The target was a response regulator from Thermomonosporaceae: MIVDDNDRFVHALSELLVRDGFDVVGTACDRTQGLWLAAEMCPDVALIDLCLGRESGVELIADFVRLGLAPQMFMILVSSWAEDDLRELYGLSDADGYLSKMGLSGGAVRDMLCALGA

The starting binder was a nanobody, numbered sequentially like the target: QVQLQESGGGLVQAGGSLRLSCAASEHTDSLKLLGWFRQAPGKEREFVAAINRNDDTTYYADSVKGRFTISRDNAKRTQYLQMSSLKPEDTAVYYCAAAEEAFFYGTADWYDYWGQGTQVTVSS

In silico complex, binder last:
């Protein structure tokens, strides 16, 4: 699933992922929808934007852990920040990985999941 | 609206160098991603290089890394692709491109604006 409030970005990412053989089971624009979508669709992977309007993708990830929701789901933070900067700032979060929106592609997601043992 | 025009293409011998230029018809601070793509006959368009205007971070395809350099000059509304150690495999039509948001630098469909292309031919 994809959790991001930028519609153009979500549409482009969905097309890239489908082209690379991913099934995009749904998209959510905020924290509340992200919780509902994960509970309903039981996705294998979530790509979660760091900035969800006034909310944070880190808070949503913490909610998944706290609630025991989708315990086998890989949670990947995505951000406009460079990957090295993002790694440094969010290395203490419960996220399984992080990707910069700059170099994001179906291949980048696949390589991340392979590194995580998916 | 925004028009992009490439120049500097031509015929060059293998091992040679060439500098491509891309001029914009108007200055716009909203174009945060600048890139170069190429397409050889019978092949798909492929990513070559990009630069993020926010922080000047540069990105290169593996096939050109260490040989090509992307740069820009804001005062002239121009971006450049310096190509060195050219190979026959670099023969293609080269396109400059721009996008409003600095995402998906390697994905052609993300770019909003395109030039008409300039031919680069590298002879053996």

All structures and outcomes here were computed, and none was measured in an experiment.

The first mutant combined Y59->Q in CDR2 with F104->G and Y105->F in CDR3. Both tyrosines had touched target M102, while F104 had lain against a hydrophobic patch of target F9, A12, L13, L16 and L104. Predicted affinity fell far below that of the starting design, which remained the running best. No reliable pose emerged. Losing the F104 ring was a plausible cause, though the swaps were not tested separately.

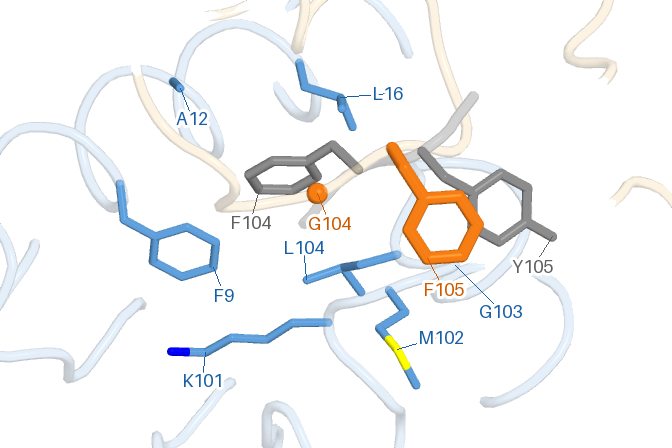
F104->G and Y105->F near target F9, L16 and M102, with old side chains in gray, new ones in orange and target residues in blue. These views use one predicted model apiece and draw its polar contacts as dashes; the text goes by what most predictions agree on, which may be fewer bonds.

Next came E101->N, F103->W and T107->Y in CDR3. E101 had hydrogen-bonded to target N6, F103 had touched target F9 and K101, and T107 had met target L16. The prediction was that these swaps weakened binding. W103 reached more of the target, including S80, but the N6 bond vanished, as did backbone bonds from binder F104 and Y105. The larger rings may have displaced the loop.

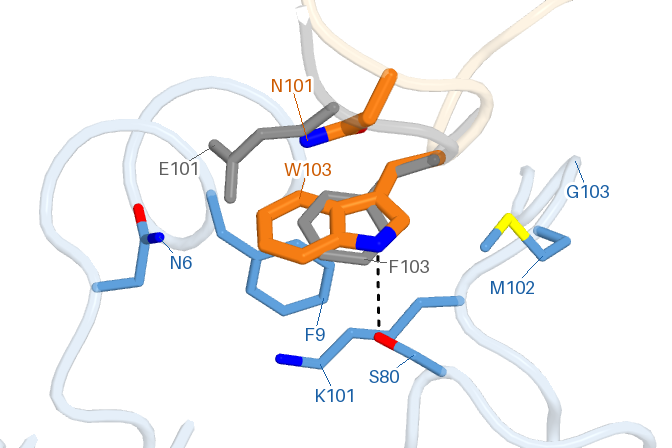
F103->W and E101->N near target N6, F9 and S80.

F103->Y and Y105->G altered one ring lying against target F9 and K101 and another against target M102 and G103. For this pair, modelled binding held about level, and the running best stayed. Y103 kept the same partners, and G105 retained the backbone hydrogen bond to target M102. The ring at 105 seemed dispensable here, although new contacts elsewhere may have compensated.

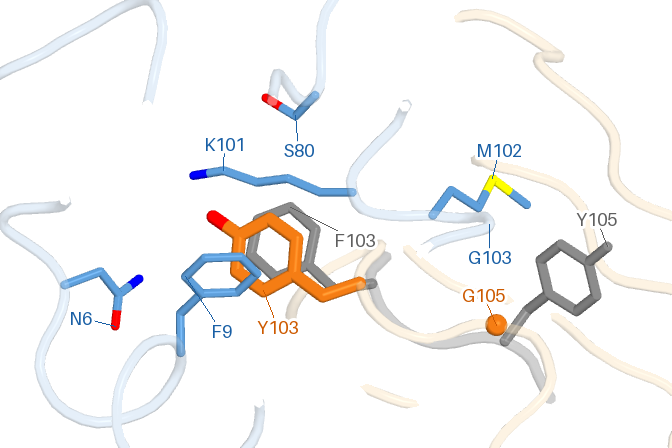
F103->Y and Y105->G beside target F9, K101 and M102.

Another mutant carried F104->W, Y105->Q and D112->Y. F104 had occupied the hydrophobic patch, Y105 had rested on target M102 and G103, and D112, also in CDR3, had formed a salt bridge with target R8. Its computed affinity was far lower than the running best's. The binder could not be placed with confidence, so no contacts explained the drop.

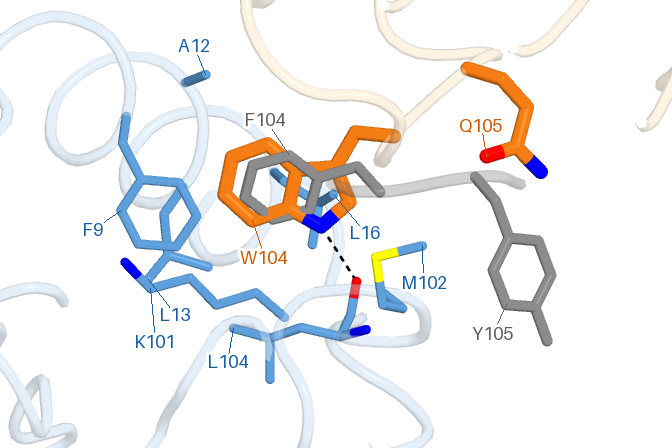
F104->W and Y105->Q near target F9, L13, L16 and M102.

D109->W and W110->E changed neighbors in CDR3. D109 had paired with target R19, and W110 had covered target R8, F9 and A12. These swaps were expected to weaken binding greatly. There was no dependable pose to inspect, but a charged glutamate would probably be a poor cover for that largely nonpolar surface.

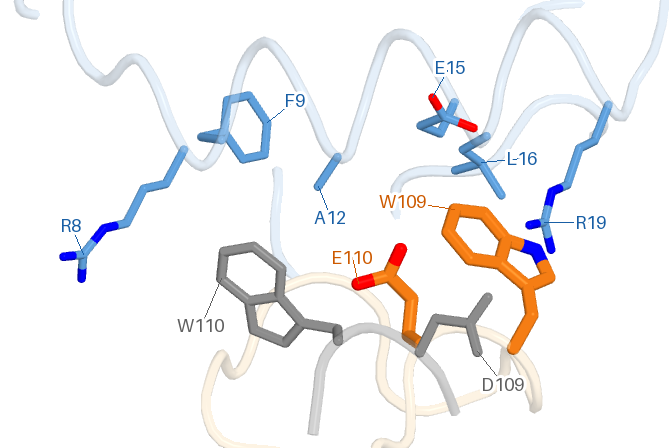
D109->W and W110->E near target R8, F9, A12 and R19.

W110->E was then combined with A102->P and F103->Y. Binder A102 had touched target M102, while F103 and W110 had shared target F9. Here, predicted binding worsened sharply, with no trustworthy pose. Since F103->Y had been tolerated in an earlier pair, suspicion fell on the lost tryptophan or on proline's constraint of the backbone.

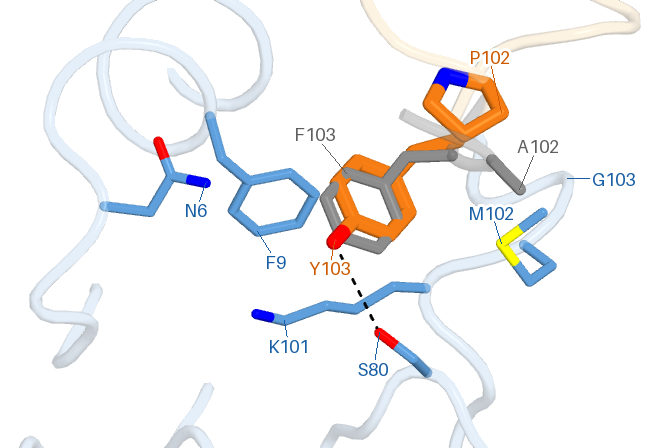
F103->Y and A102->P beside target F9, K101 and M102.

F104->W was tried alone. Besides filling the hydrophobic patch, F104 had made backbone hydrogen bonds with target K101 and M102. Modelled affinity was lower than the running best's. W104 still reached the patch and bonded to the backbone of target L104, but the earlier bonds disappeared, along with binder Y105's hold on target M102. The indole was probably too bulky to fit without disturbing the loop.

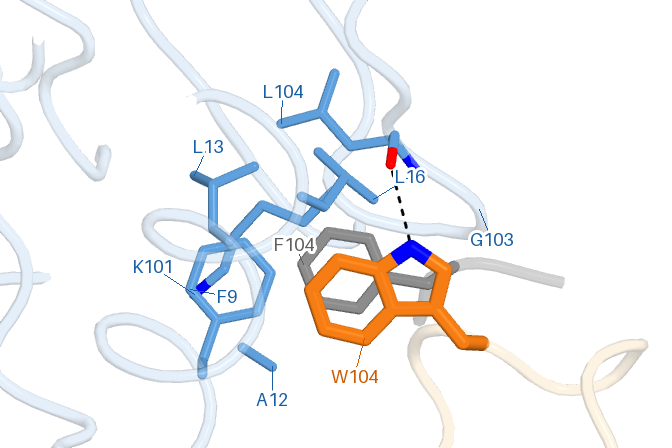
F104->W among target F9, A12, L13, L16 and L104.

The next mutant combined F104->I, G106->E and T107->V. F104 had sat in the patch, T107 had touched target L16, and binder G106 had lacked a steady partner. The prediction was stronger binding, and this mutant became the running best. The pose shifted: I104 lay against target F9, A12, L13 and L16, E106 reached target L16, and V107 spanned target A12, E15 and L16. Binder A102 gained a backbone bond with target G103. Compact, branched side chains may have suited this helical face, though no single swap could be credited.

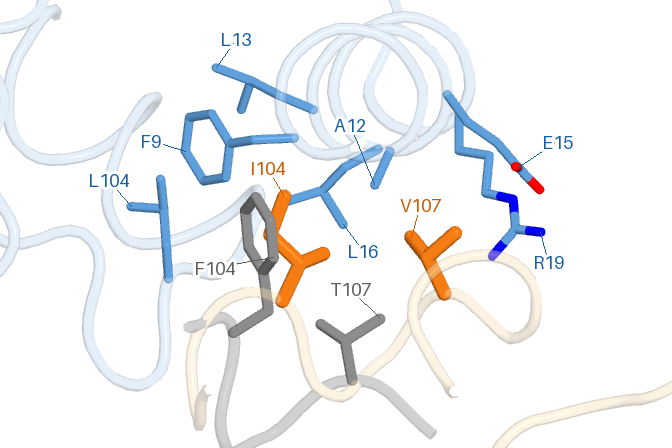
F104->I and T107->V near target F9, A12, L13, E15 and L16.

On that new background came E106->G and D109->S. E106 had touched target L16, while D109 had bonded to target R8 and H11 but sat near the like charge of target E15. With these swaps, computed binding was about unchanged, and neither was kept. S109 hydrogen-bonded to target E15, and the binder's G106 backbone to target R19. Relief of repulsion may have offset the lost contacts.

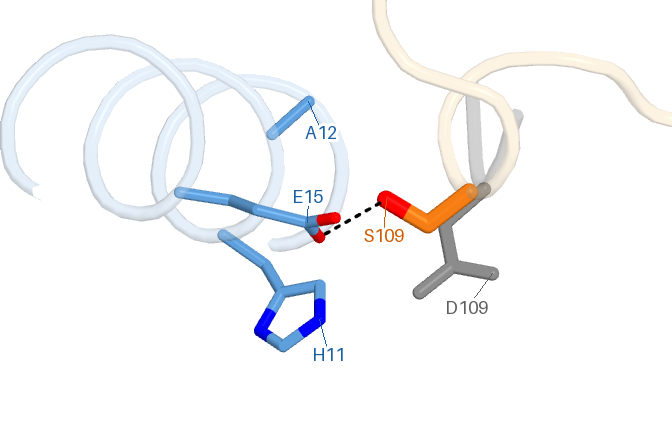
D109->S beside target H11, A12 and E15.

D112->Q replaced the aspartate that had formed a salt bridge with target R8. Predicted affinity rose, making this the running best. Q112 lay against that same arginine. The contacts did not explain why giving up a salt bridge helped, although a neutral amide generally costs less to remove from water than a carboxylate.

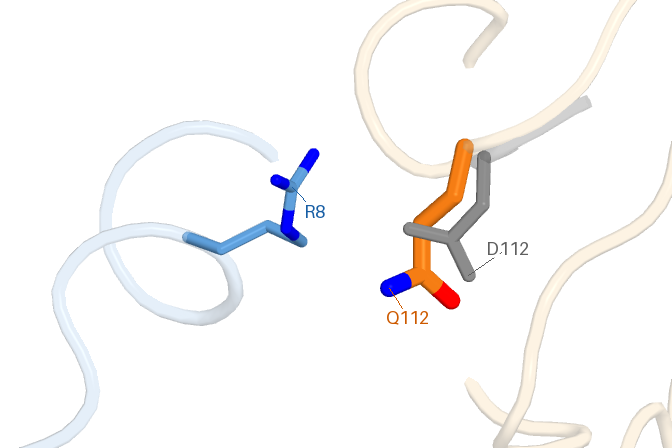
D112->Q beside target R8.

E100->D and D109->Y followed in CDR3. E100 had made no lasting contact, and D109 had bonded to target H11 while still close to target E15. The pair was predicted to strengthen binding, and both swaps entered the running best. D100 formed a salt bridge with target R8, and Y109 lay across target R8, H11 and A12. The gain could have come from the new charge pair, from trading repulsion for aromatic packing, or from both.

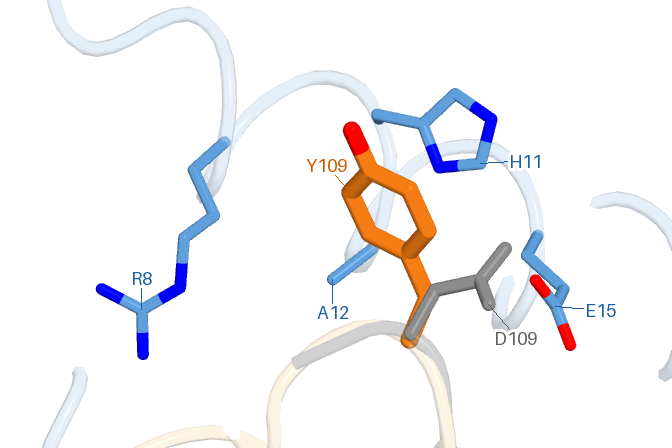
D109->Y near target R8, H11, A12 and E15.

Y59->E, F103->Y and W110->Y each replaced an aromatic residue. Y59 had touched target G103, F103 had nestled among target F9, S80, K101 and M102, and W110 had covered target R8, F9 and A12. For this mutant, modelled binding worsened. Both new rings kept their predecessors' partners, but E59 found none, and binder Y105 and Y109 lost touch with target S105 and A12, respectively. Those losses at the edges may have added up.

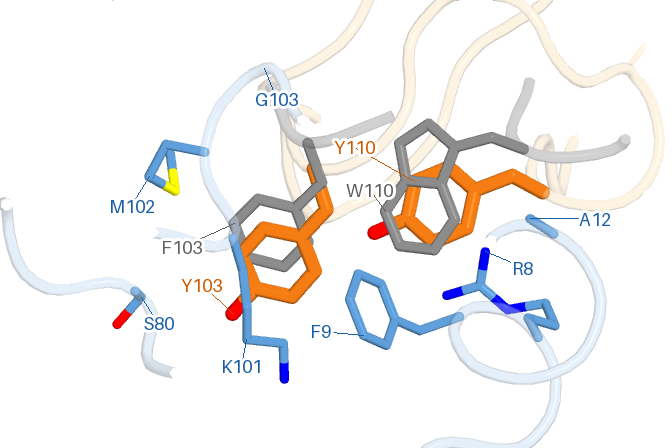
F103->Y and W110->Y near target R8, F9, S80 and M102.

Another mutant joined Y59->G, I104->Y and W110->D. Y59 had met target G103, I104 had filled the hydrophobic patch, and W110 had lain over target R8, F9 and A12. Computed affinity dropped far below the running best's, and no convincing pose was found. Crowding the patch while putting a charge beside it was a possible reason.

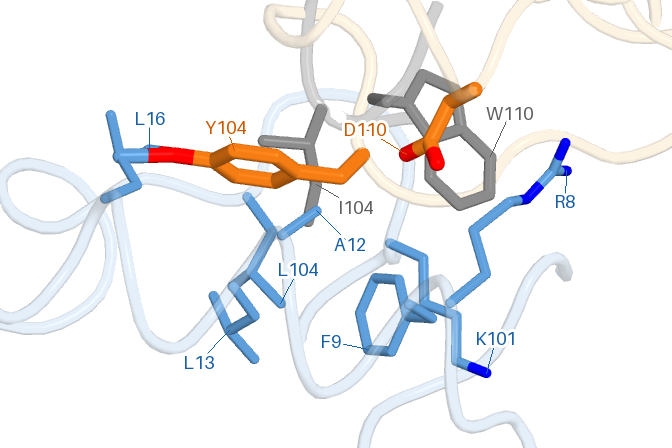
I104->Y and W110->D near target R8, F9, A12 and L16.

D100->N exchanged the acid paired with target R8 for a neutral amide of similar shape. The swap was expected to weaken binding. N100 had no stable partner, and binder W110 and Q112 also lost their hydrogen bonds to that arginine. The negative charge probably helped hold target R8 in place for its other partners.

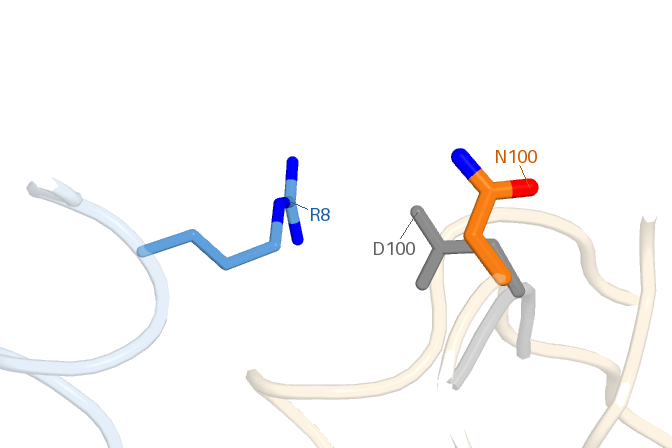
D100->N beside target R8.

D100->L, Y109->E and W110->Y all involved neighbors of target R8: D100 had supplied the salt bridge, and both rings had rested against the arginine and target A12. Here, predicted binding deteriorated greatly. Y110 preserved the packing, but L100 made no steady contact and E109 offered only a backbone bond to target R8. Losing both the salt bridge and the ring at 109 likely explained much of the decline.

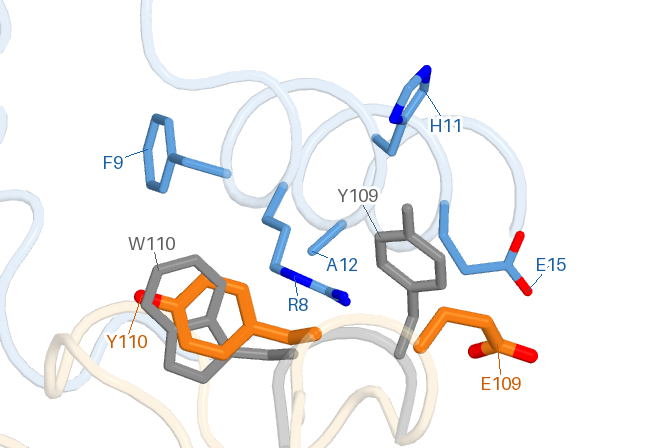
W110->Y and Y109->E near target R8, F9, H11 and E15.

Y105->F, Y109->D and Q112->R were tried together. Y105 had touched target G103 and S105, Y109 had covered target R8, H11 and A12, and Q112 had hydrogen-bonded to target R8. Modelled affinity was lower than the running best's. F105 kept the same contacts, but D109 again sat near target E15, R112 lay against target R8, and binder D100 lost its salt bridge. Like charges at either site may have been responsible.

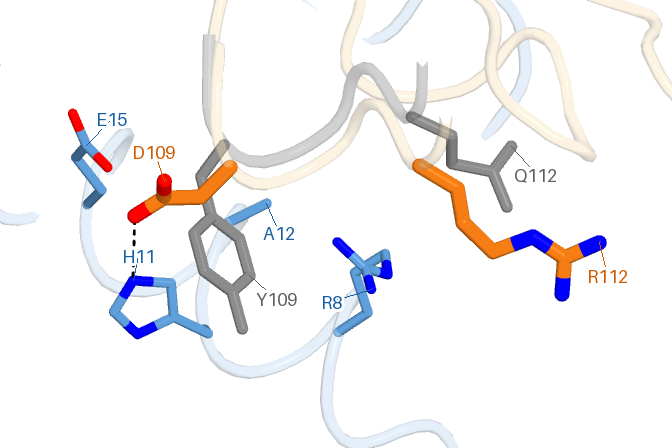
Y109->D and Q112->R near target R8, H11, A12 and E15.

The overall best design carried E100->D, F104->I, G106->E, T107->V, D109->Y and D112->Q. It had a confidently modelled interface and was predicted to bind far better than the start: QVQLQESGGGLVQAGGSLRLSCAASEHTDSLKLLGWFRQAPGKEREFVAAINRNDDTTYYADSVKGRFTISRDNAKRTQYLQMSSLKPEDTAVYYCAAADEAFIYEVAYWYQYWGQGTQVTVSS

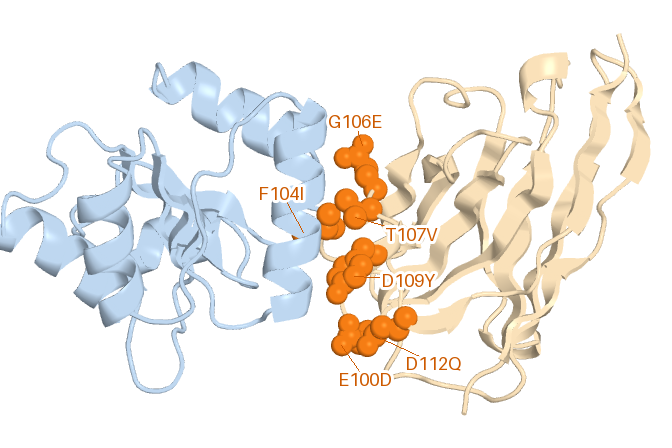
The whole final complex, with the target in pale blue, the binder in pale orange and side chains that differ from the start as orange spheres.

The predictions favored an interface carried almost entirely by CDR3. Against target F9, A12, L13 and L16, they favored compact hydrophobic side chains, binder I104 and V107, alongside E106, which paired with target R19 in the final model. Around target R8, they favored an acid at binder position 100, a neutral glutamine at 112, and the rings of Y109 and W110. Along the target's K101 to S105 loop, the best design used backbone hydrogen bonds from binder A102 and F103, with aromatic packing from Y59, F103 and Y105.

The predictions disfavored tryptophan at binder position 104 and neutralizing D100. Less directly, because these swaps came in groups, they argued against glycine or tyrosine at 104, an acid at 110, an acid at 109 near target E15, and arginine at 112 beside target R8.